Designing an antibody Fv against a WYL domain-containing protein

The target was the WYL domain-containing protein of Parabacteroides sp. TM07-1AC, possibly a single domain of it: MYRLRSRQRSNRLHILLDAIDKGRTVCFNYTSYYAKEKTYNIEVIPCFVRLFEHRWYLICEYPDHSQIRVLALEQMENLIYRRADASSIP

The starting Fv, numbered sequentially along each chain, was: VH: QVQLVESGPALVKPTQTLTLTCSFSGFSLDEEFGMVSWIRQPPGKALEWLALISWRNSKSYSSSLKTRLTISKDTSKSQVVLTMTNMDPVDTATYYCARVTIDFPNERLILGLWGRGTLVTVSS VL: QPVLTQPPSASGTPGQRVTISCSGSSSDIGSMAVSWYQQVPGTAPKLLIYGDDKRPSGVPDRFSGSKSATSASLAISGLQSEDEADYYCAASESFLTSNAVFGGGTKLTVL

This is the structural model for those sequences.
Amino acid sequence: MYRLRSRQRSNRLHILLDAIDKGRTVCFNYTSYYAKEKTYNIEVIPCFVRLFEHRWYLICEYPDHSQIRVLALEQMENLIYRRADASSIP
Amino acid sequence: QVQLVESGPALVKPTQTLTLTCSFSGFSLDEEFGMVSWIRQPPGKALEWLALISWRNSKSYSSSLKTRLTISKDTSKSQVVLTMTNMDPVDTATYYCARVTIDFPNERLILGLWGRGTLVTVSS
Amino acid sequence: QPVLTQPPSASGTPGQRVTISCSGSSSDIGSMAVSWYQQVPGTAPKLLIYGDDKRPSGVPDRFSGSKSATSASLAISGLQSEDEADYYCAASESFLTSNAVFGGGTKLTVL
Repeated sequence: MYRLRSRQRSNRLHILLDAIDKGRTVCFNYTSYYAKEKTYNIEVIPCFVRLFEHRWYLICEYPDHSQIRVLALEQMENLIYRRADASSIP
Repeated sequence: QVQLVESGPALVKPTQTLTLTCSFSGFSLDEEFGMVSWIRQPPGKALEWLALISWRNSKSYSSSLKTRLTISKDTSKSQVVLTMTNMDPVDTATYYCARVTIDFPNERLILGLWGRGTLVTVSS
Repeated sequence: QPVLTQPPSASGTPGQRVTISCSGSSSDIGSMAVSWYQQVPGTAPKLLIYGDDKRPSGVPDRFSGSKSATSASLAISGLQSEDEADYYCAASESFLTSNAVFGGGTKLTVL
């Protein structure tokens, strides 16, 4: 499998770590590896990033606090900040 | 060593509220990946997932039972509590709590380790 | 919510190989991550296979899992008398993270 370029991976990781630190939500498009479906404009509260078998994963929560998700950084597109203060979401 | 133990067994009358406590050790609900789920099994029937609670207090419920279920945690006691209202004889089952773990490559949560279960009987 | 269908029973003799199938009500089980649980009568379920084909520590390698676009399978080689148990497949939909849907279970008899 061809690895993501170092700069692309570093940028996504930087955005997610900064969002976790500042308590911000993020938004992105996501392609599910197994389902091969693309979902647009997913907003999440990022909780942790983890390296597993040479791939970075985000453990995150939907803004309504209804579910935990596990998402691969390399499958994210157009990752951006969304809300200024995710910790204020009830 | 990770362990989970359900309270009970319990005898409950129809319409009453069931309260079950899962006491666990070997992991924390306040730290990353701390998640517990409840599952039940009626006698001679298949397993049915009920609810999950996370370290962030995220909560999810079976869609068919969500109006009757409440899950909560007491991190200081290492406990998770399931409450189920309006019990009926069809709710007679063994109830299990389980530690949830992450399968990262598949982007899924899995029921890694189960408690031994507790029998809940609903009858007059 | 998907329905997972398993044969209600299966059997084999010691030393043989037995397979247990799990099929979805839709044609799309291939997009789901499948787990298998063993339940010896009177005991709690034990995780046997996760992520279609992975074994947790402590599960013998004579247990194996596989999946196609339309079904999942648990295979037990070198069948032993202690393998007599109920076996459940479980799966999650692509966009559900917390729910597990279980198959109806297969009672394995070792003859």

Every structure and binding outcome below was predicted by computation, and none was measured.

Trial 1. The starting design, the first reference, received heavy-chain R to D at position 56 and E to Y at 107, and light-chain S to G at 98. R56 had formed a salt bridge with target E61, E107 had hydrogen-bonded to target Y30, and S98 had grazed target Q67. The variant underperformed badly in silico. No reliable pose emerged, though an aspartate facing E61 plausibly caused repulsion.

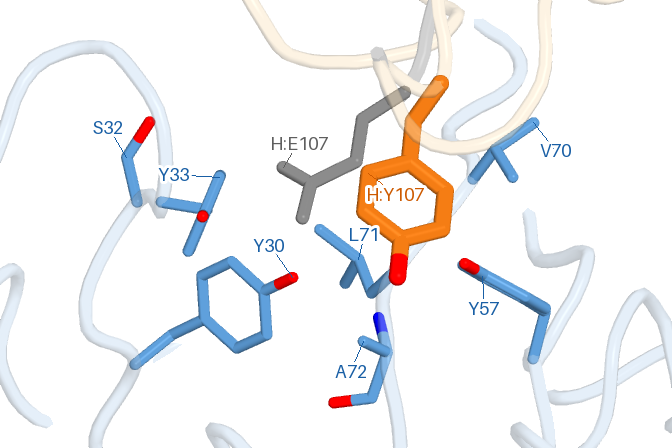
Heavy-chain E to Y at 107, laid onto the reference pose near target Y30, Y57 and V70, with the old side chain gray, the new one orange and the target blue. Dashes in these pictures mark polar contacts in a single prediction; some don't hold up in repeat predictions, and the text doesn't count them.

Trial 2. The heavy-chain mutations were E to N at position 32 (CDR-H1) and W to R at 55 (CDR-H2). E32 had paired with target R50, and W55 had covered target C47, F48, I59 and I68. The combination was predicted to be deleterious. The salt bridge disappeared and the arginine found no stable partner, probably because a charged group suited this hydrophobic strand surface poorly.

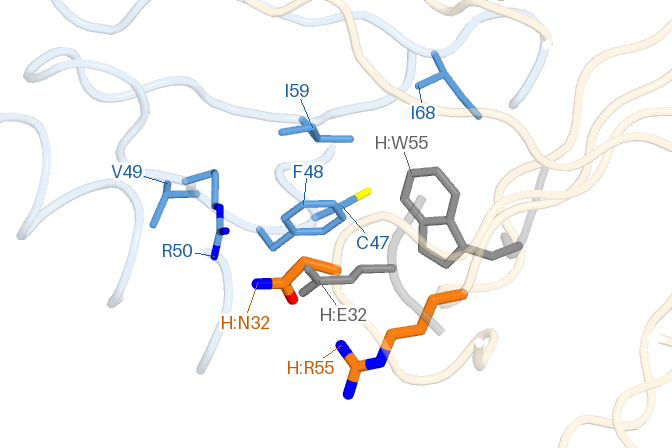
Heavy-chain W to R at 55 and E to N at 32, near target F48, R50, I59 and I68.

Trial 3. The heavy chain took F to I at position 33, which had rested on target R50 and I59, and S to K at 58, which had touched target E61 and I68. These were expected to reduce affinity. Although the lysine paired with E61 and the isoleucine added target F48, heavy-chain K59 lost its backbone hydrogen bond to target H65. A long side chain at 58 may have displaced CDR-H2.

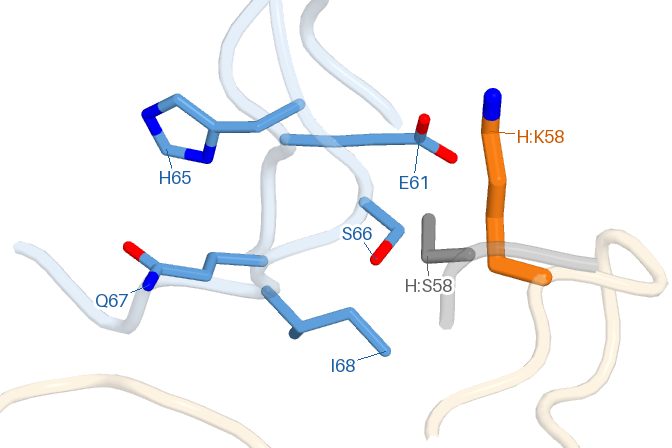
Heavy-chain S to K at 58, beside target E61, H65 and I68.

Trial 4. Heavy-chain E to L at position 32 and P to V at 105 accompanied light-chain G to A at 30. Their respective target partners had been F48 and R50, F52, and, marginally, Y34. The set was predicted to be harmful. Packing persisted, but leucine could not keep the salt bridge to R50, a possible cause.

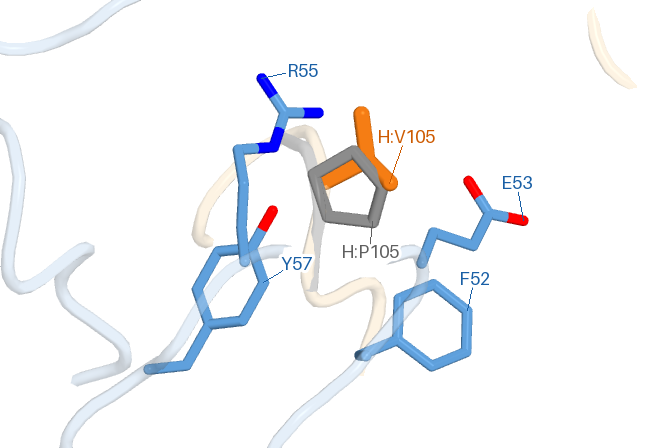
Heavy-chain P to V at 105, near target F52 and Y57.

Trial 5. Heavy-chain R to I at position 56 and K to N at 59 joined light-chain S to R at 31. R56 had engaged target C47 and E61, K59 had bonded to target H65, and S31 had skimmed target Y34 and A35. The predicted effect was neutral, so the reference stayed. The backbone bond survived, needing no particular side chain. Isoleucine packing on target C47 and I68, and an arginine salt bridge to target E37, perhaps offset the lost pairing with E61.

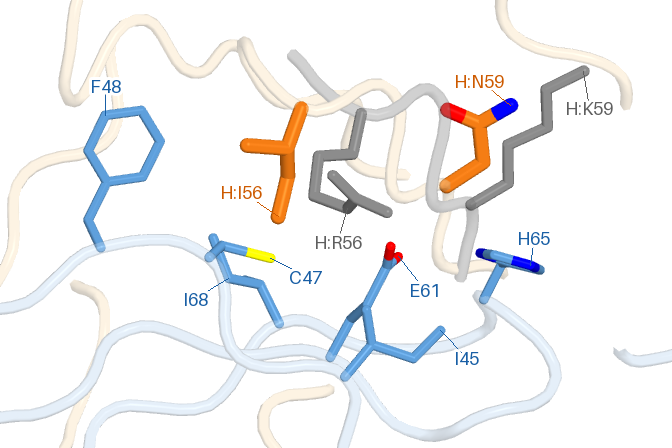
Heavy-chain R to I at 56 and K to N at 59, near target C47, E61, H65 and I68.

Trial 6. The mutations were heavy-chain S to T at position 58 and E to D at 107, with light-chain S to N at 98. S58 had touched target E61 and I68, E107 target Y30 and V70, and S98 only the edge of target Q67. This variant outperformed in silico and became the reference. On the target, threonine hydrogen-bonded to E61 and packed along S66 to I68, aspartate paired with R69 and bonded to the V70 backbone, and asparagine bonded to Q67 and the I68 backbone. Short polar side chains apparently suited this stretch, though none was tested alone.

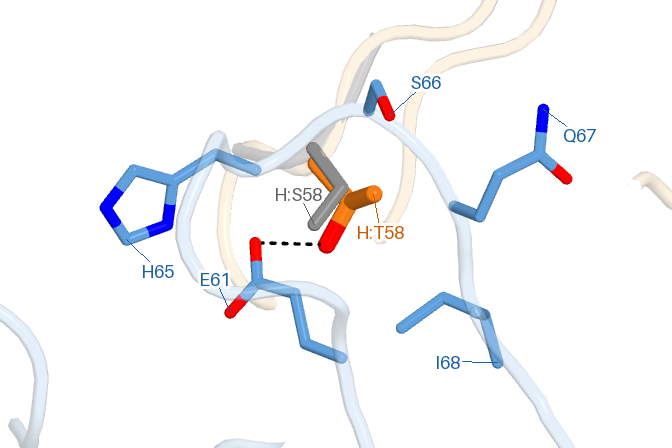
Heavy-chain S to T at 58, beside target E61, S66, Q67 and I68.

Trial 7. Heavy-chain F to I at position 104 (CDR-H3) came with light-chain D to N at 28 and L to F at 96. F104 had spanned target R50, F52, Y57, I59 and V70, D28 had lacked a partner, and the L96 backbone had bonded to target Y62. The set was predicted to be beneficial and was carried forward. Isoleucine retained F52, Y57 and V70, while the new phenylalanine reached target T39. Added light-chain packing may have contributed.

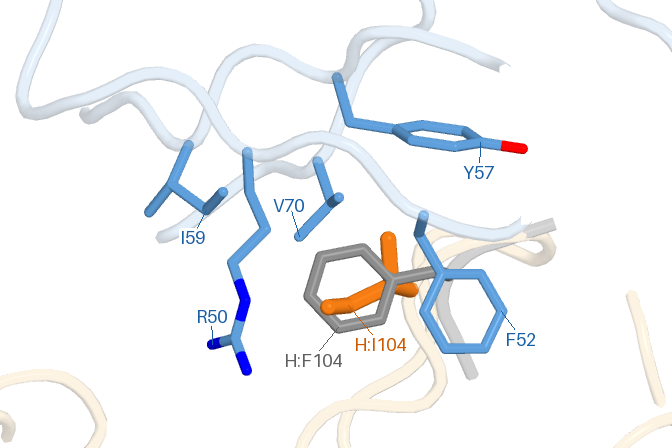
Heavy-chain F to I at 104, among target F52, Y57 and V70.

Trial 8. Heavy-chain R to G at position 56 was combined with light-chain F to Y at 95 and N to G at 98. R56 had engaged target C47 and E61, F95 target S32, and N98 target Q67 and I68. Affinity was expected to fall sharply. Tyrosine packed on target I68 and R69 instead, and the glycines gave up the salt bridge and hydrogen bonds, probably loosening both loops.

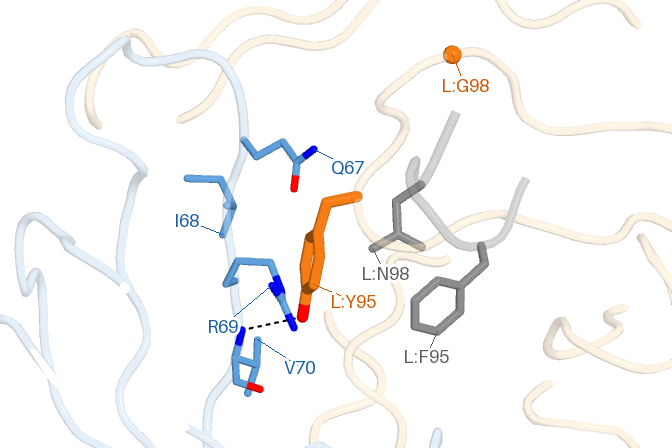
Light-chain F to Y at 95 and N to G at 98 near target Q67, I68 and R69, with the old binder laid onto the new pose.

Trial 9. The heavy chain received F to Y at position 33, S to Q at 60 and D to Y at 107. F33 had covered target F48, R50 and I59, S60 had bonded to the target S66 backbone, and D107 had held target R69 and V70. The prediction was strongly deleterious. Tyrosine 33 kept only F48. Tyrosine 107 reached target Y57, L71 and Q75, but these contacts seemingly could not replace the salt bridge and backbone bond.

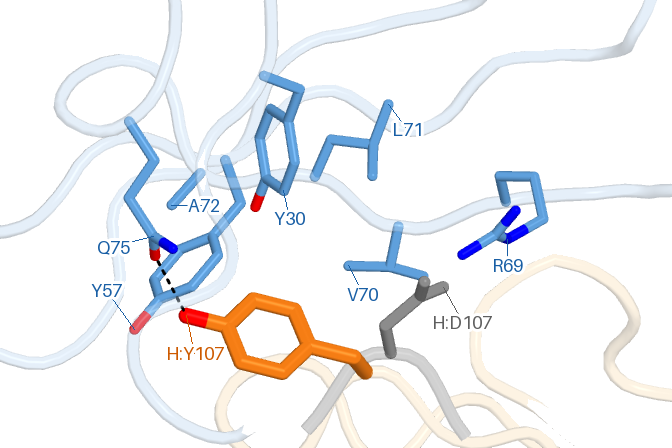
Heavy-chain D to Y at 107, near target Y57, R69, V70 and L71.

Trial 10. The heavy-chain mutations were S to R at position 54, which had sat against target I68, and I to Q at 104, which had contacted target F52, Y57 and V70. The pair was predicted to be very harmful. Without a dependable pose the cause remained uncertain, but both put long polar side chains at largely hydrophobic sites.

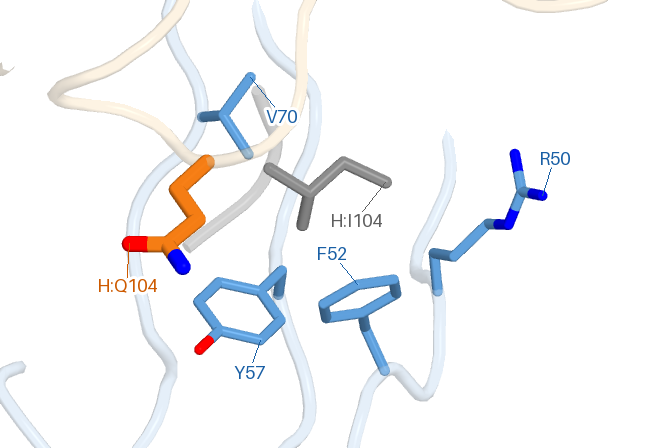
Heavy-chain I to Q at 104, laid onto the reference pose near target F52, Y57 and V70.

Trial 11. Heavy-chain E to Y at position 32 was paired with T to N at 58. E32 by then touched only target F48, while T58 engaged target E61 and S66 to I68. In silico, the variant underperformed by a wide margin. Tyrosine kept F48 and asparagine still bonded to E61, but packing on S66 and Q67 vanished and neighboring heavy-chain S54, W55 and S60 lost contacts. CDR-H2 had probably been unseated.

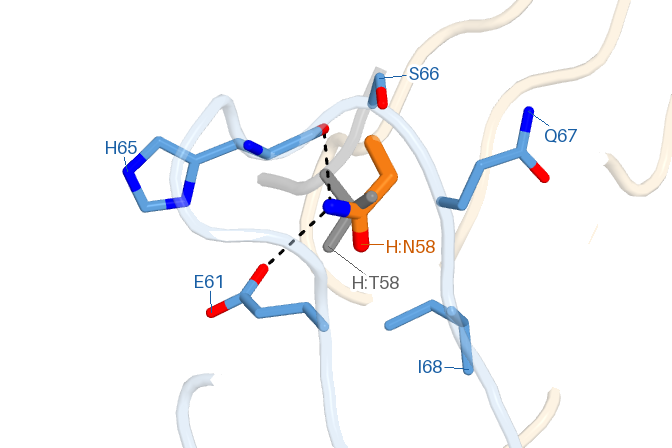
Heavy-chain T to N at 58, beside target E61, H65 and I68.

Trial 12. Heavy-chain R to F at position 56 and S to I at 60 accompanied light-chain N to S at 99. The old residues had made polar contacts with target E61, S66 and Q67, respectively. A large reduction in affinity was expected. Phenylalanine and isoleucine packed against the target, but those polar contacts went, as did the backbone bond to target H65. Hydrophobic bulk seemed a poor substitute along this polar loop.

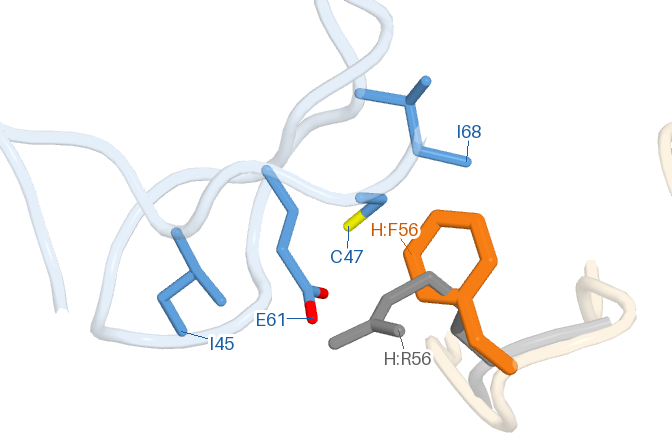
Heavy-chain R to F at 56, near target C47, E61 and I68.

Trial 13. Heavy-chain F to L at position 33 joined light-chain M to R at 32. F33 had lain on target F48, R50 and I59, and M32 had brushed target Y34. The pair was expected to enhance affinity and entered the reference. Leucine kept F48 and I59, while the arginine sat near the like-charged target R69. These contacts did not explain the gain.

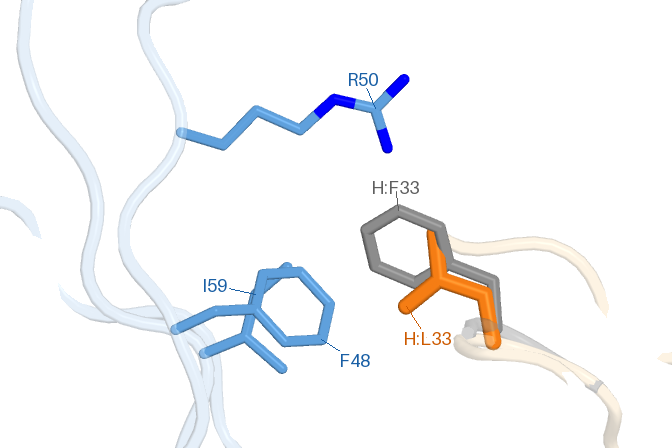
Heavy-chain F to L at 33, near target F48, R50 and I59.

Trial 14. Heavy-chain T to H at position 58 came with light-chain S to Y at 31 and R to F at 32. T58 had bonded to target E61, S31 had grazed target Y34 and A35, and R32 had neighbored target R69. The set was predicted to be highly deleterious, despite removing that like-charge pairing. Histidine lost E61, and heavy-chain K59 and S60 lost their bonds to the target backbone, again suggesting little room at 58.

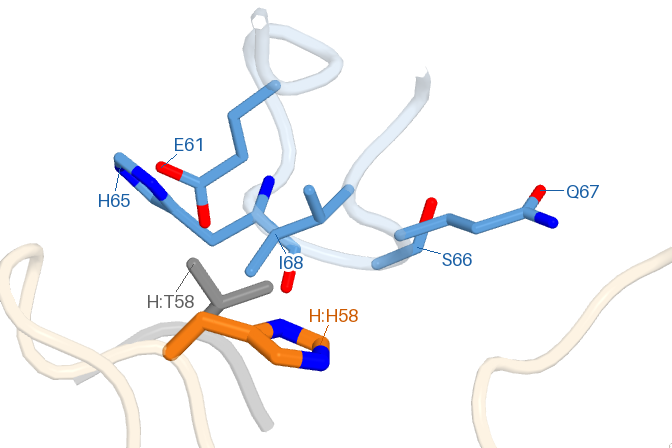
Heavy-chain T to H at 58, beside target E61, H65, S66 and Q67.

Trial 15. The mutations were heavy-chain E to Y at position 32 and S to A at 60, with light-chain T to L at 97. E32 had touched target F48, S60 had bonded to target S66, and T97 had lightly met target Q67 and R69. The variant underperformed severely in silico. No trustworthy pose was available to explain this, although alanine lacked the hydroxyl that had bonded to S66.

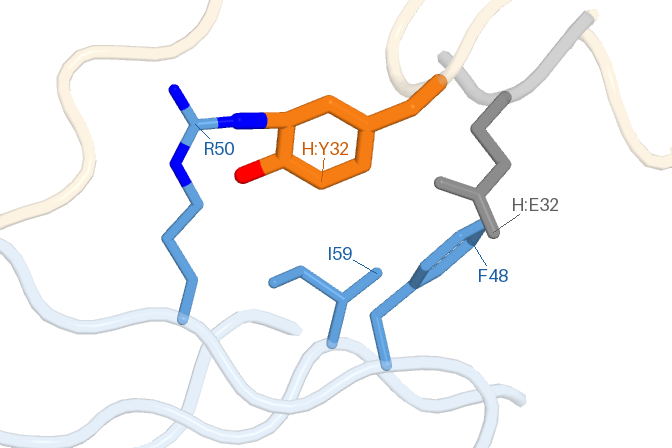
Heavy-chain E to Y at 32, with target F48, R50 and I59.

Trial 16. Heavy-chain R to K at position 56 and D to S at 107 joined light-chain R to Y at 32. R56 and D107 had formed salt bridges with target E61 and R69, and R32 had also lain near R69. These mutations were predicted to be markedly harmful. Lysine preserved its bridge, whereas serine kept the bond to the target V70 backbone but lost R69. Heavy-chain R108 now approached R69 too, so the aspartate may have been balancing local positive charge.

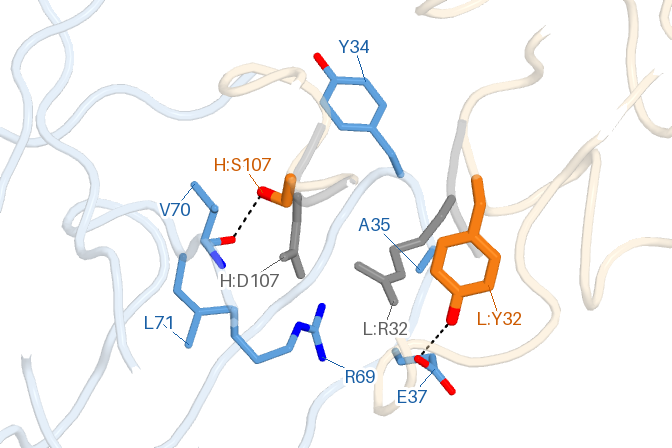
Heavy-chain D to S at 107 and light-chain R to Y at 32, near target A35, E37, R69 and V70.

Trial 17. The heavy chain took E to P at position 32, N to D at 57 and G to A at 112. Only E32 had steadily touched the target, at F48. The set was predicted to be harmless, without displacing the reference. Proline kept that packing, and the other positions stayed uninvolved. With its earlier salt bridge already gone, position 32 apparently did not need a charge.

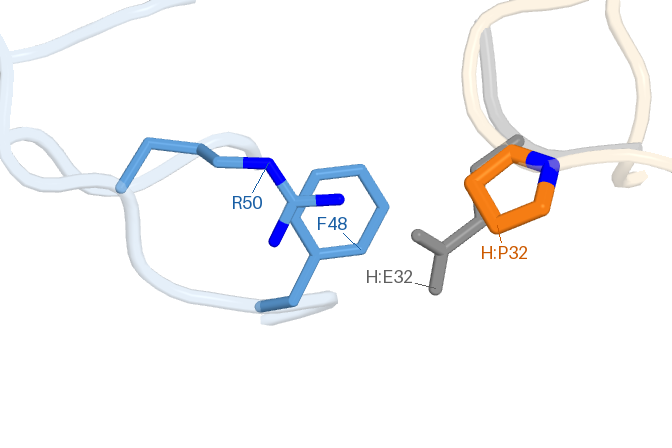
Heavy-chain E to P at 32, near target F48 and R50.

Trial 18. Heavy-chain I to Y at position 104 accompanied P to V at 105. Both old residues had touched target F52, and I104 also target Y57 and V70. The outcome was predicted to be neutral, and the reference stood. Valine kept F52 and tyrosine extended to target R50 and I59, suggesting that this patch accepted aromatic or aliphatic side chains without rewarding extra size.

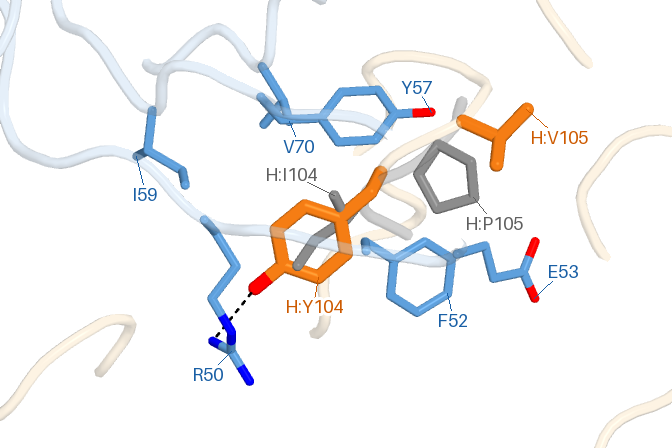
Heavy-chain I to Y at 104 and P to V at 105, among target R50, F52, Y57 and V70.

The best design, from trial 13, combined the mutations of trials 6, 7 and 13. It far outperformed the start in silico, with a confidently modelled interface: VH: QVQLVESGPALVKPTQTLTLTCSFSGFSLDEELGMVSWIRQPPGKALEWLALISWRNTKSYSSSLKTRLTISKDTSKSQVVLTMTNMDPVDTATYYCARVTIDIPNDRLILGLWGRGTLVTVSS VL: QPVLTQPPSASGTPGQRVTISCSGSSSNIGSRAVSWYQQVPGTAPKLLIYGDDKRPSGVPDRFSGSKSATSASLAISGLQSEDEADYYCAASESFFTNNAVFGGGTKLTVL

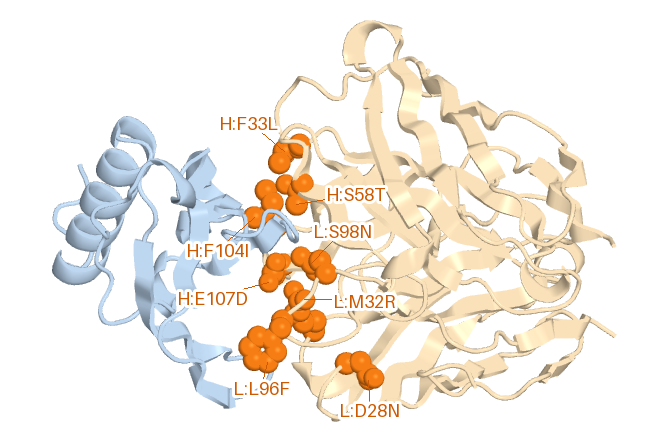
The final complex, with the target pale blue, the binder pale orange and side chains that differ from the start as orange spheres.

The predictions favored hydrophobic cover for the target's strands: heavy-chain L33 and W55 over F48 and I59, and a residue such as heavy-chain I104 against F52, Y57 and V70. Along target E61 to V70, they favored compact hydrogen-bonding side chains at heavy-chain T58 and S60 and light-chain N98 and N99. They also favored heavy-chain D107 opposite target R69 and R56 opposite target E61, although the latter could be exchanged in one combination. Light-chain F95 and F96 added packing on target Y30, S32 and T39.

Since mutations always came in groups, these preferences remained inferences. The predictions argued against long polar residues at heavy-chain 54, 55 and 104, anything larger than threonine at heavy-chain 58, tyrosine at heavy-chain 32 or 107, and trading the polar network for glycine or hydrophobic bulk.